Minibinder variants against a Psychroflexus DUF4468 domain-containing protein

The target was the DUF4468 domain-containing protein from Psychroflexus.

Target sequence: MAKIYFLVLAVFLTLNSTSQSKDLPKFDFENYYFPKALVIDVKDKNQVQLKNDVRSWIKNYFTESSLIDSSYSENSFLITGKSIRLLKIKNLPTDLKYDIKISLRDNKYKFEIKKIYYKYYTEFREISNVNLIKDDIIKNDLLESRSIISSFFHDLNSNLFNTITAENNGW

Starting minibinder sequence: SEEERAYYAVFFRALRAELEAAERAGRNELGLTEEEFRRHLRTFREKGVITAAEEREYLDRFLALLQ

Predicted starting complex, target first:
């Protein structure tokens, strides 16, 4: 039993990473200019179905520690979330905080990254123009973090997409 | 909570190490303004990581770097 669960978990993590990379476009994190947006086509889903799917995703994907706030208005969800200890800034495991907007239309949604922040000691600082950061270590660590941040949002959007499409499979 | 206090204690130990390094270098290398440093110390005190006496001690040490 335990060996079977361990193998399934390892396969799940491998398949998710590879499949998600090929199935959806990635966010461009060559720079920290915001907003960053992708429009994702979703077959056979109208706006009302997408609203229900995204609401369900928010309830199921996020935990109390990772969801700071969510709201819905004008066919869009606004979500403030946190990824605990995703980054390493000055050798400290550091939280990423983010503001995203998911806008709905028939057969598509737009996933928009509006702002991101890193935790510095006790407070969040916005990540934007890193050339204005005077501390060279922080600046370099944020530049080195671009790939892990890009992968995080790719996995987040892929998880949303898989949630939206999974209810149609009957699995 | 003890989990929250432990979490902030990690950051306080890092802040202390950076202050000690800055003191050895003789300059502010922490990337913090006086106002930011005060707010971090107050938060550590409120979370039970440091005492009021420690809050004042570390603030005075930081202010000495800014001269």
């Amino acid at each position: 039993m335990a060996k079977i669960y361990f193998l399934v978990l390892a396969v799940f993590l491998t398949l998710n990473s590879t499949s998600q990379s090929k199935d959806l476009p990635k966010f461009d994190f060559e720079n920290y200019y915001f907003p960053k947006a992708l429009v994702i086509d979703v077959k056979d889903k109208n706006q009302v179905q997408l609203k229900n799917d995204v609401r369900s995703w928010i309830k199921n994907y996020f935990t109390e520690s990772s969801l700071i706030d969510s709201s819905y208005s004008e066919n869009s969800f606004l979500i403030t979330g946190k990824s605990i200890r995703l980054l390493k800034i000055k050798n400290l495991p550091t939280d990423l905080k983010y503001d995203i907007k998911i806008s709905l239309r028939d057969n598509k949604y737009k996933f928009e990254i509006k702002k991101i922040y890193y935790k510095y000691y006790t407070e969040f600082r916005e990540i934007s123009n890193v050339n204005l950061i005077k501390d060279d270590i922080i600046k370099n660590d944020l530049l080195e973090s671009r790939s892990i941040i890009s992968s995080f949002f790719h996995d987040l959007n892929s998880n949303l997409f898989n949630t939206i499409t999974a209810e149609n499979n009957g699995w | 909570s003890e989990e929250e206090r432990a979490y902030y204690a990690v950051f306080f130990r890092a802040l202390r190490a950076e202050l000690e390094a800055a003191e050895r270098a003789g300059r502010n290398e922490l990337g913090l303004t006086e106002e930011e440093f005060r707010r971090h110390l107050r938060t550590f005190r409120e979370k039970g990581v440091i005492t009021a006496a420690e809050e004042r001690e570390y603030l005075d040490r930081f202010l000495a770097l800014l001269q």

All structures and effects on binding were computed by prediction, and none was measured.

Y7D+T43L was predicted to destabilize the complex severely relative to the starting design, which served as the first parent sequence. In the parent, binder Tyr7 in helix 1 lay against target Arg85 and hydrogen-bonded to Asp95, while binder Thr43 in helix 2 touched target Thr122. The variant could not be placed reliably. Aspartate removes the ring and may have brought a negative charge near Asp95, though the leucine could also have contributed.

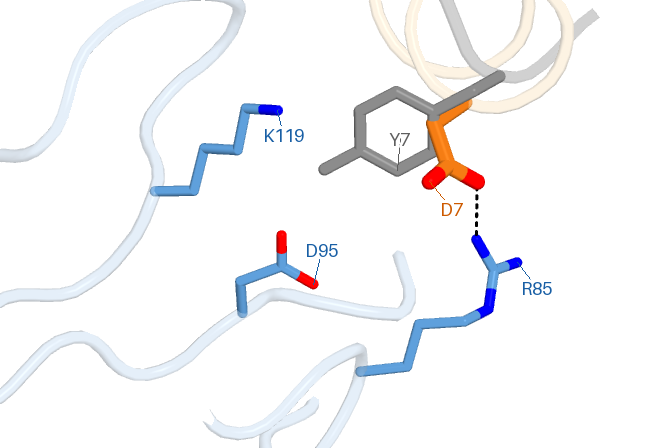
Y7D beside target Arg85, Asp95 and Lys119, with the old side chain in gray, the new one in orange and target residues in blue. Each close-up shows one of several predicted models, with close polar atoms joined by dashes; only those that persist from model to model count as bonds in the text.

With A14Y+F44R, predicted binding was much weaker. Binder Ala14 in helix 1 had rested against target Leu92, and binder Phe44 in helix 2 against target Thr122. No dependable binding mode emerged. Tyrosine may have been too bulky for the alanine's space, and arginine put a charge where a nonpolar ring had been.

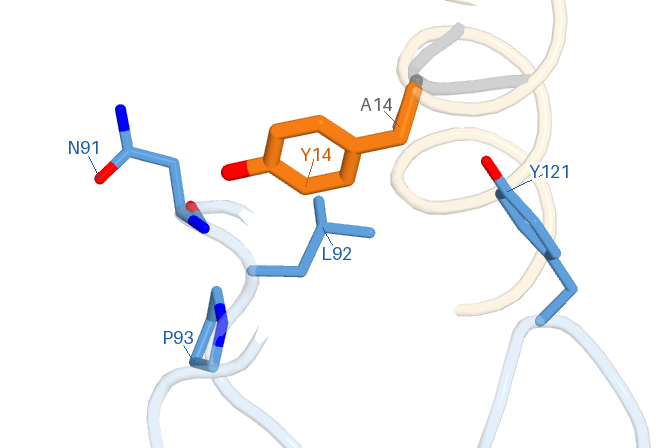
A14Y superposed on the parent's pose, with target Asn91, Leu92, Pro93 and Tyr121.

Y7F+L15F+T43Y was predicted to bind far more weakly, and its position on the target was uncertain. Phenylalanine at binder position 7 lacks the hydroxyl available for bonding to target Asp95. The other replacements enlarged binder Leu15, which touched target Tyr121 from helix 1, and binder Thr43, next to target Thr122. Lost hydrogen bonding and crowding were both plausible causes.

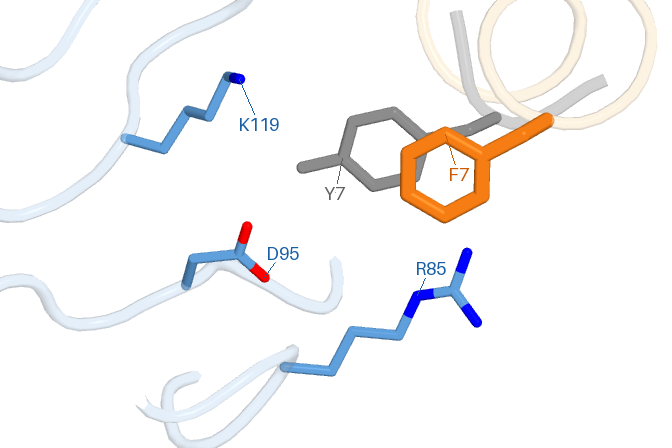
Y7F overlaid on the parent's pose, with target Arg85, Asp95 and Lys119.

N28D+L30P+H40F was predicted to stabilize the complex and became the parent sequence. Binder His40 in helix 2 had contacted target Tyr121, Thr122 and Glu123, with a hydrogen bond to Thr122. Phe40 gave up that bond but also reached Tyr120, suggesting that a nonpolar ring suited this stretch. In the binder's loop, position 28 had no lasting contact before or after, Pro30 lost the backbone hydrogen bond that Leu30 had made to target Tyr120, and Leu32 left target Tyr121. Binder Glu18 and Glu29 gained salt bridges to target Lys90. The benefit could not be assigned to one replacement.

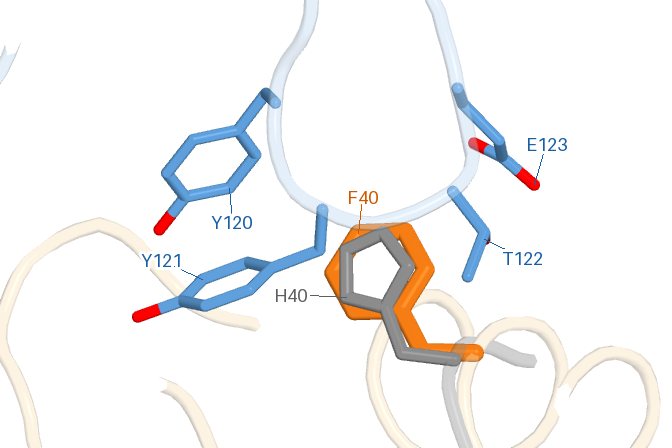
H40F with target Tyr120, Tyr121, Thr122 and Glu123.

Predicted binding was stronger with F11H+A14G, and both replacements were carried forward. Binder Phe11 in helix 1 had touched target Leu92, Lys119 and Tyr121. His11 retained Leu92 and Tyr121 and added a hydrogen bond to the backbone of Pro93, which a phenylalanine side chain cannot form. Gly14 only grazed Leu92 and Tyr121, but removing the alanine methyl may have let the helix settle closer. Binder Val10 now met target Pro93 and binder Pro30 met target Asp135, although binder Tyr7 lost a hydrogen bond to Asp95.

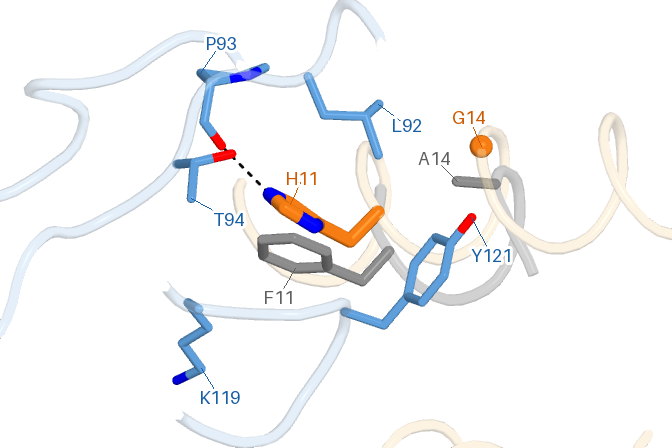
F11H+A14G with target Leu92, Pro93, Thr94, Lys119 and Tyr121.

F40Y+L66Q was predicted to bind more weakly than this new parent. Binder Tyr40 covered the same target stretch as phenylalanine, Tyr120 to Glu123, and position 66 in helix 3 made no persistent target contact either way. The binder's loop lost the Glu29 salt bridge to target Lys90 and the Pro30 contact with target Asp135. The added hydroxyl may have shifted the fit, or glutamine may have disturbed the binder's own fold.

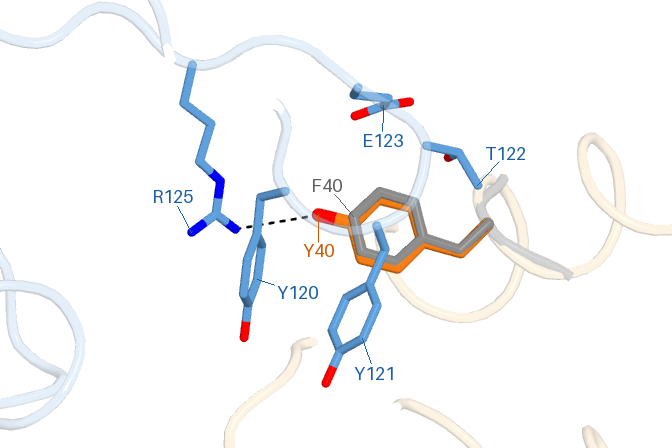
F40Y with target Tyr120, Tyr121, Thr122, Glu123 and Arg125.

For Y7W+L15F+L32V, the prediction was a strongly destabilized complex. Binder Tyr7 had hydrogen-bonded to the backbone of target Pro93 and Asp95. Trp7 still lay against target Arg85, Pro93 and Asp95 but made neither bond, so a ring alone seemed insufficient. Binder Phe15 and Val32 kept their predecessors' partners, target Tyr121 and Tyr120 respectively. Binder Glu18 drew against target Lys90, while binder Tyr8 lost touch with target Lys119 and binder Phe40 with target Thr122, suggesting a wider shift.

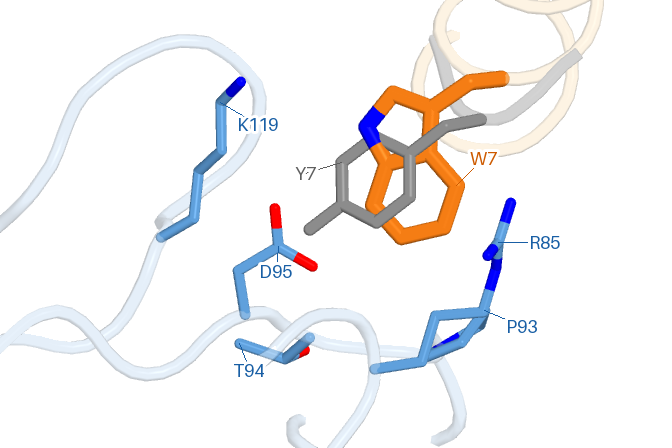
Y7W with target Arg85, Pro93, Thr94, Asp95 and Lys119.

E29T+L32G+F44N greatly weakened predicted binding and left no trustworthy model of the complex. Binder Glu29 had paired with target Lys90 while sitting near the like-charged Asp135. Binder Leu32 had rested on target Tyr120, and binder Phe44 on target Thr122. Stripping away these hydrophobic side chains probably cost contact surface and could have loosened the binder itself.

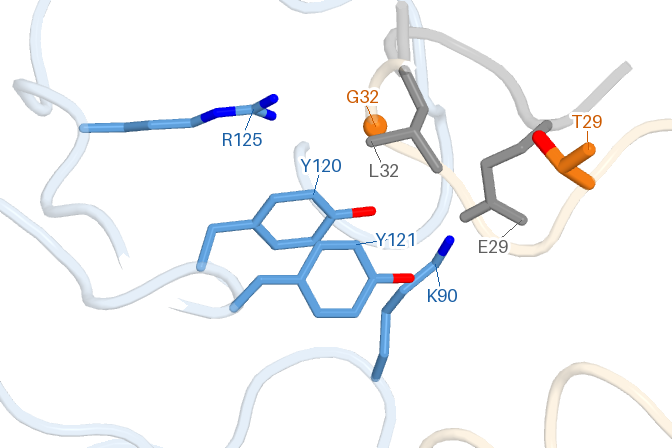
E29T+L32G with target Lys90, Tyr120, Tyr121 and Arg125.

The E29K+F40V variant was predicted to bind much more weakly. Reversing the charge at binder position 29 removed the salt bridge to target Lys90, and the lysine found no steady partner. Binder Val40 touched target Tyr121 and Thr122 but no longer Tyr120 or Glu123, presumably because it was too short. Binder Pro30 also left target Asp135. Binder Glu18 and Leu32 gained contacts with target Tyr121, without compensating, and Glu18 came near the negative charge of Asp135.

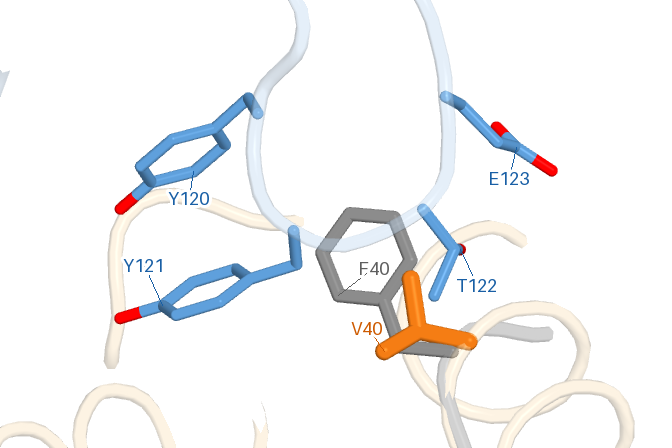
F40V with target Tyr120, Tyr121, Thr122 and Glu123.

E29I+E46A was predicted to bind more tightly and was adopted as the parent sequence. Binder Ile29 only brushed target Tyr120, giving up both the glutamate's salt bridge to Lys90 and its unfavorable proximity to Asp135. That bridge was therefore dispensable. Position 46 in helix 2 had no regular target contact as either residue. Binder Tyr7 regained its hydrogen bond to target Asp95, while binder Glu18 moved near target Asp135. Relief of repulsion at position 29 may have helped, but the mixed contact changes did not settle the cause.

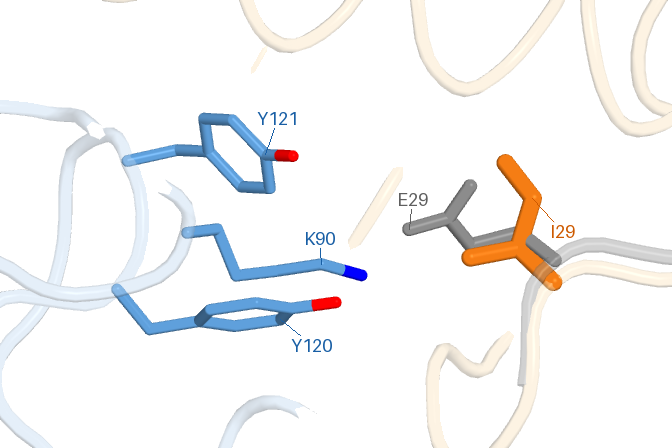
E29I with target Lys90, Tyr120 and Tyr121.

A large loss of predicted stability followed L32I+F40L+F44L. Binder Ile32 still touched target Tyr120, and binder Leu44 still touched target Thr122. Binder Leu40, like valine earlier, reached only target Tyr121 and Thr122, and binder Tyr7 lost a hydrogen bond to target Asp95. This suggested that hydrophobicity at position 40 was not enough without the breadth of a ring, although the replacements were not separated.

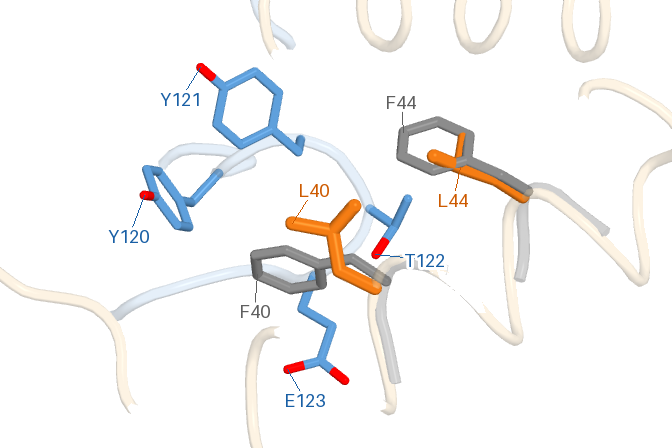
F40L+F44L with target Tyr120, Tyr121, Thr122 and Glu123.

G31K+L32Y was predicted to destabilize the complex markedly. Binder Gly31 had hydrogen-bonded through its backbone to target Arg125. Lys31 lost that bond and lay against target Asp135, which binder Pro30 no longer touched. Binder Tyr32 added target Tyr121 to the existing Tyr120 contact. The larger side chains may have reshaped the loop at a cost that outweighed their new contacts.

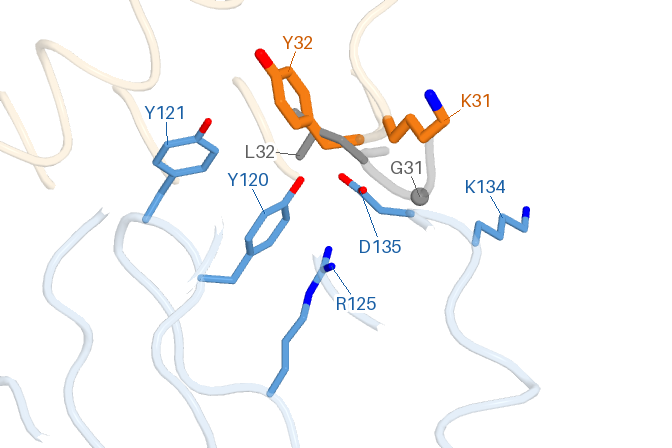
G31K+L32Y with target Tyr120, Tyr121, Arg125, Lys134 and Asp135.

With H11F+L15T+F40V, predicted binding was far weaker and the binder's placement was unresolved. Restoring phenylalanine at binder position 11 removed the group that bonded to the backbone of target Pro93. Thr15 and Val40 shrank binder side chains that had both touched target Tyr121. Since earlier parents had tolerated Phe11, these smaller residues probably shared in the loss.

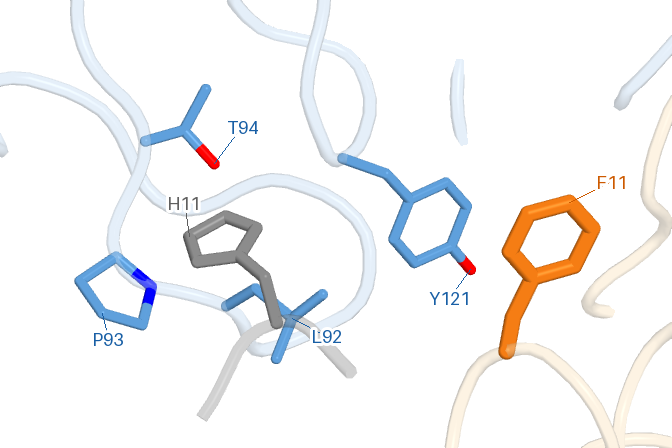
H11F laid onto the parent's pose, with target Leu92, Pro93, Thr94 and Tyr121.

G14R+G31A was predicted to bind much more weakly. Unlike the glycine, binder Arg14 made full contact with target Leu92 and Tyr121 and hydrogen-bonded to the backbone of Lys90. Binder Ala31 preserved the backbone bond to target Arg125. However, binder Tyr7 lost its contact with target Arg85 and its bonds to the Pro93 and Asp95 backbone. A bulky residue at position 14 may have levered helix 1 out of position, consistent with the earlier tyrosine variant.

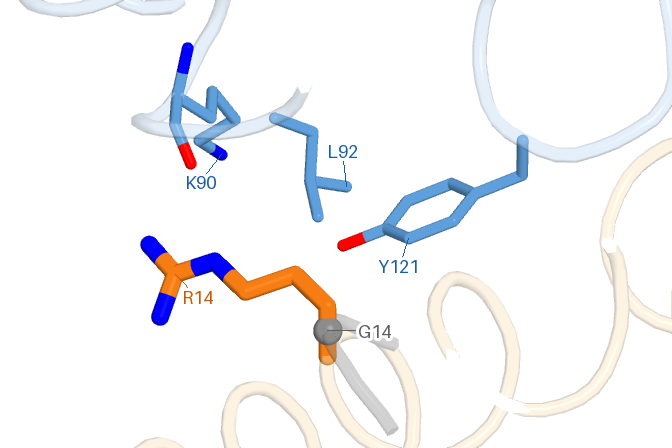
G14R with target Lys90, Leu92 and Tyr121.

L15Q+R39Y was predicted to destabilize the complex greatly, and no credible binding arrangement was found. Glutamine put a polar group where binder Leu15 had met the ring of target Tyr121. Tyrosine could not reproduce the salt bridge from binder Arg39 in helix 2 to target Glu123. Either loss might have accounted for the result.

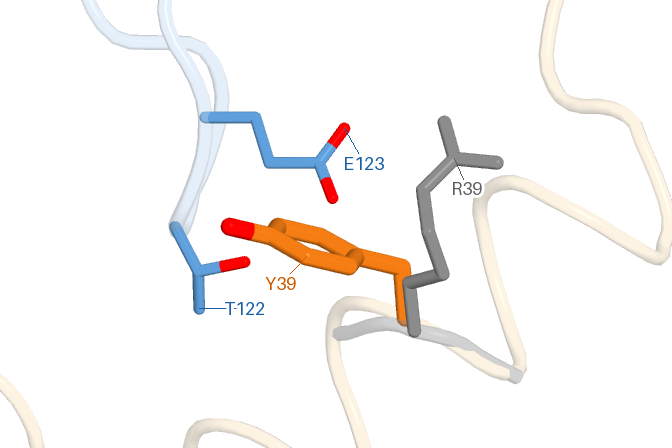
R39Y superposed on the parent's pose, with target Thr122 and Glu123.

Predicted binding was weaker for P30Y+T43S. Binder Tyr30 touched target Lys134 in place of proline's partner, Asp135, and binder Ser43 stayed against target Thr122. Binder Tyr7 lost a hydrogen bond to target Asp95 and binder Tyr8 lost contact with target Lys119, although binder Glu18 moved clear of Asp135. A less rigid loop or the missing threonine methyl may have loosened the fit.

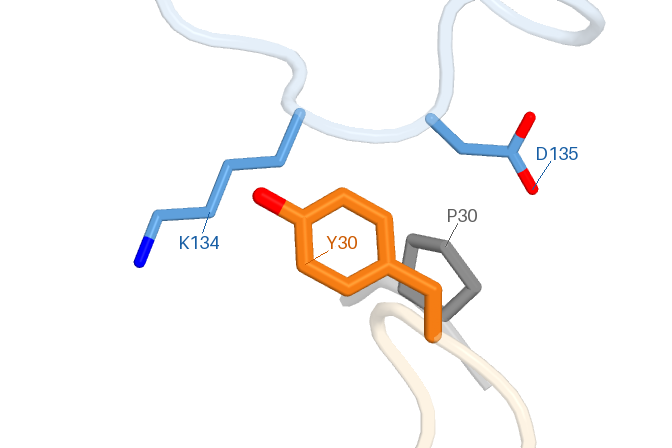
P30Y with target Lys134 and Asp135.

L15F+F40H was predicted to bind more weakly, so the parent sequence was retained. Binder Phe15 remained against target Tyr121. Binder His40 spanned target Tyr120 to Glu123 and added hydrogen bonds to Thr122, including its backbone, while binder Tyr7 lost one to target Asp95. The decline was smaller than in variants with valine or leucine at position 40, consistent with a preference for a ring, but the extra bonds brought no net gain alongside Phe15.

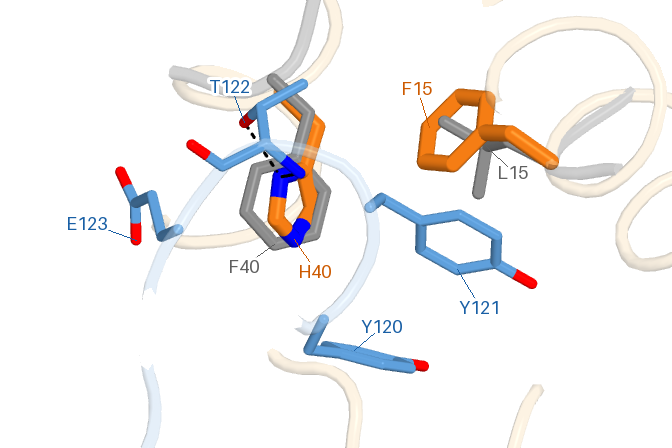
L15F+F40H with target Tyr120, Tyr121, Thr122 and Glu123.

The best design carried F11H+A14G+N28D+E29I+L30P+H40F+E46A. It was predicted to bind far more tightly than the starting design, and its interface was modelled with confidence.

Final sequence: SEEERAYYAVHFRGLRAELEAAERAGRDIPGLTEEEFRRFLRTFRAKGVITAAEEREYLDRFLALLQ

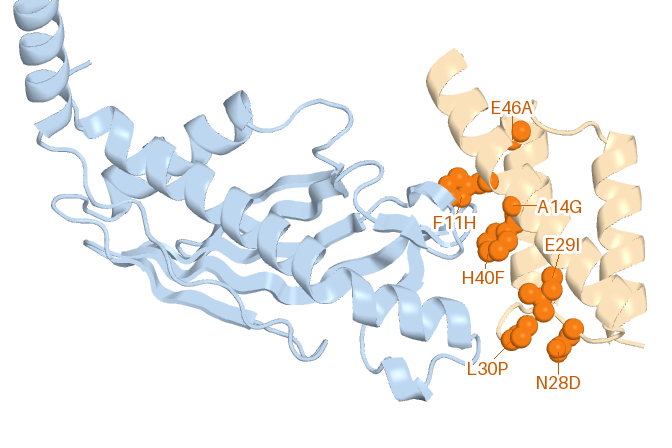
The final complex, with the target in pale blue, the binder in pale orange and side chains that differ from the start as orange spheres.

Every variant combined replacements, so the preferences at single positions remained inferences. In binder helix 1, the predictions favored Tyr7 for lying against target Arg85 and hydrogen-bonding around Pro93 and Asp95, His11 for touching Leu92 and Tyr121 while bonding to the Pro93 backbone, a very small residue at position 14, and leucine at position 15 against Tyr121. Binder Tyr8, Val10 and Glu18, never replaced, engaged target Lys119, Pro93 and Lys90 respectively.

Along target Tyr120 to Arg125, the predictions favored phenylalanine at binder position 40, supported by Leu32 against Tyr120 and by Thr43 and Phe44 against Thr122. Binder Glu36 and Arg39 supplied complementary charges for target Arg125 and Glu123. The preferred binder loop had uncharged Ile29, Pro30, and Gly31 with its backbone bonded to Arg125. The predictions argued against replacing Tyr7, Leu15, Leu32 or Phe44, adding bulk at position 14, or using an aliphatic side chain at position 40. New contacts did not strengthen predicted binding when Tyr7 lost its hydrogen bonds to the target backbone.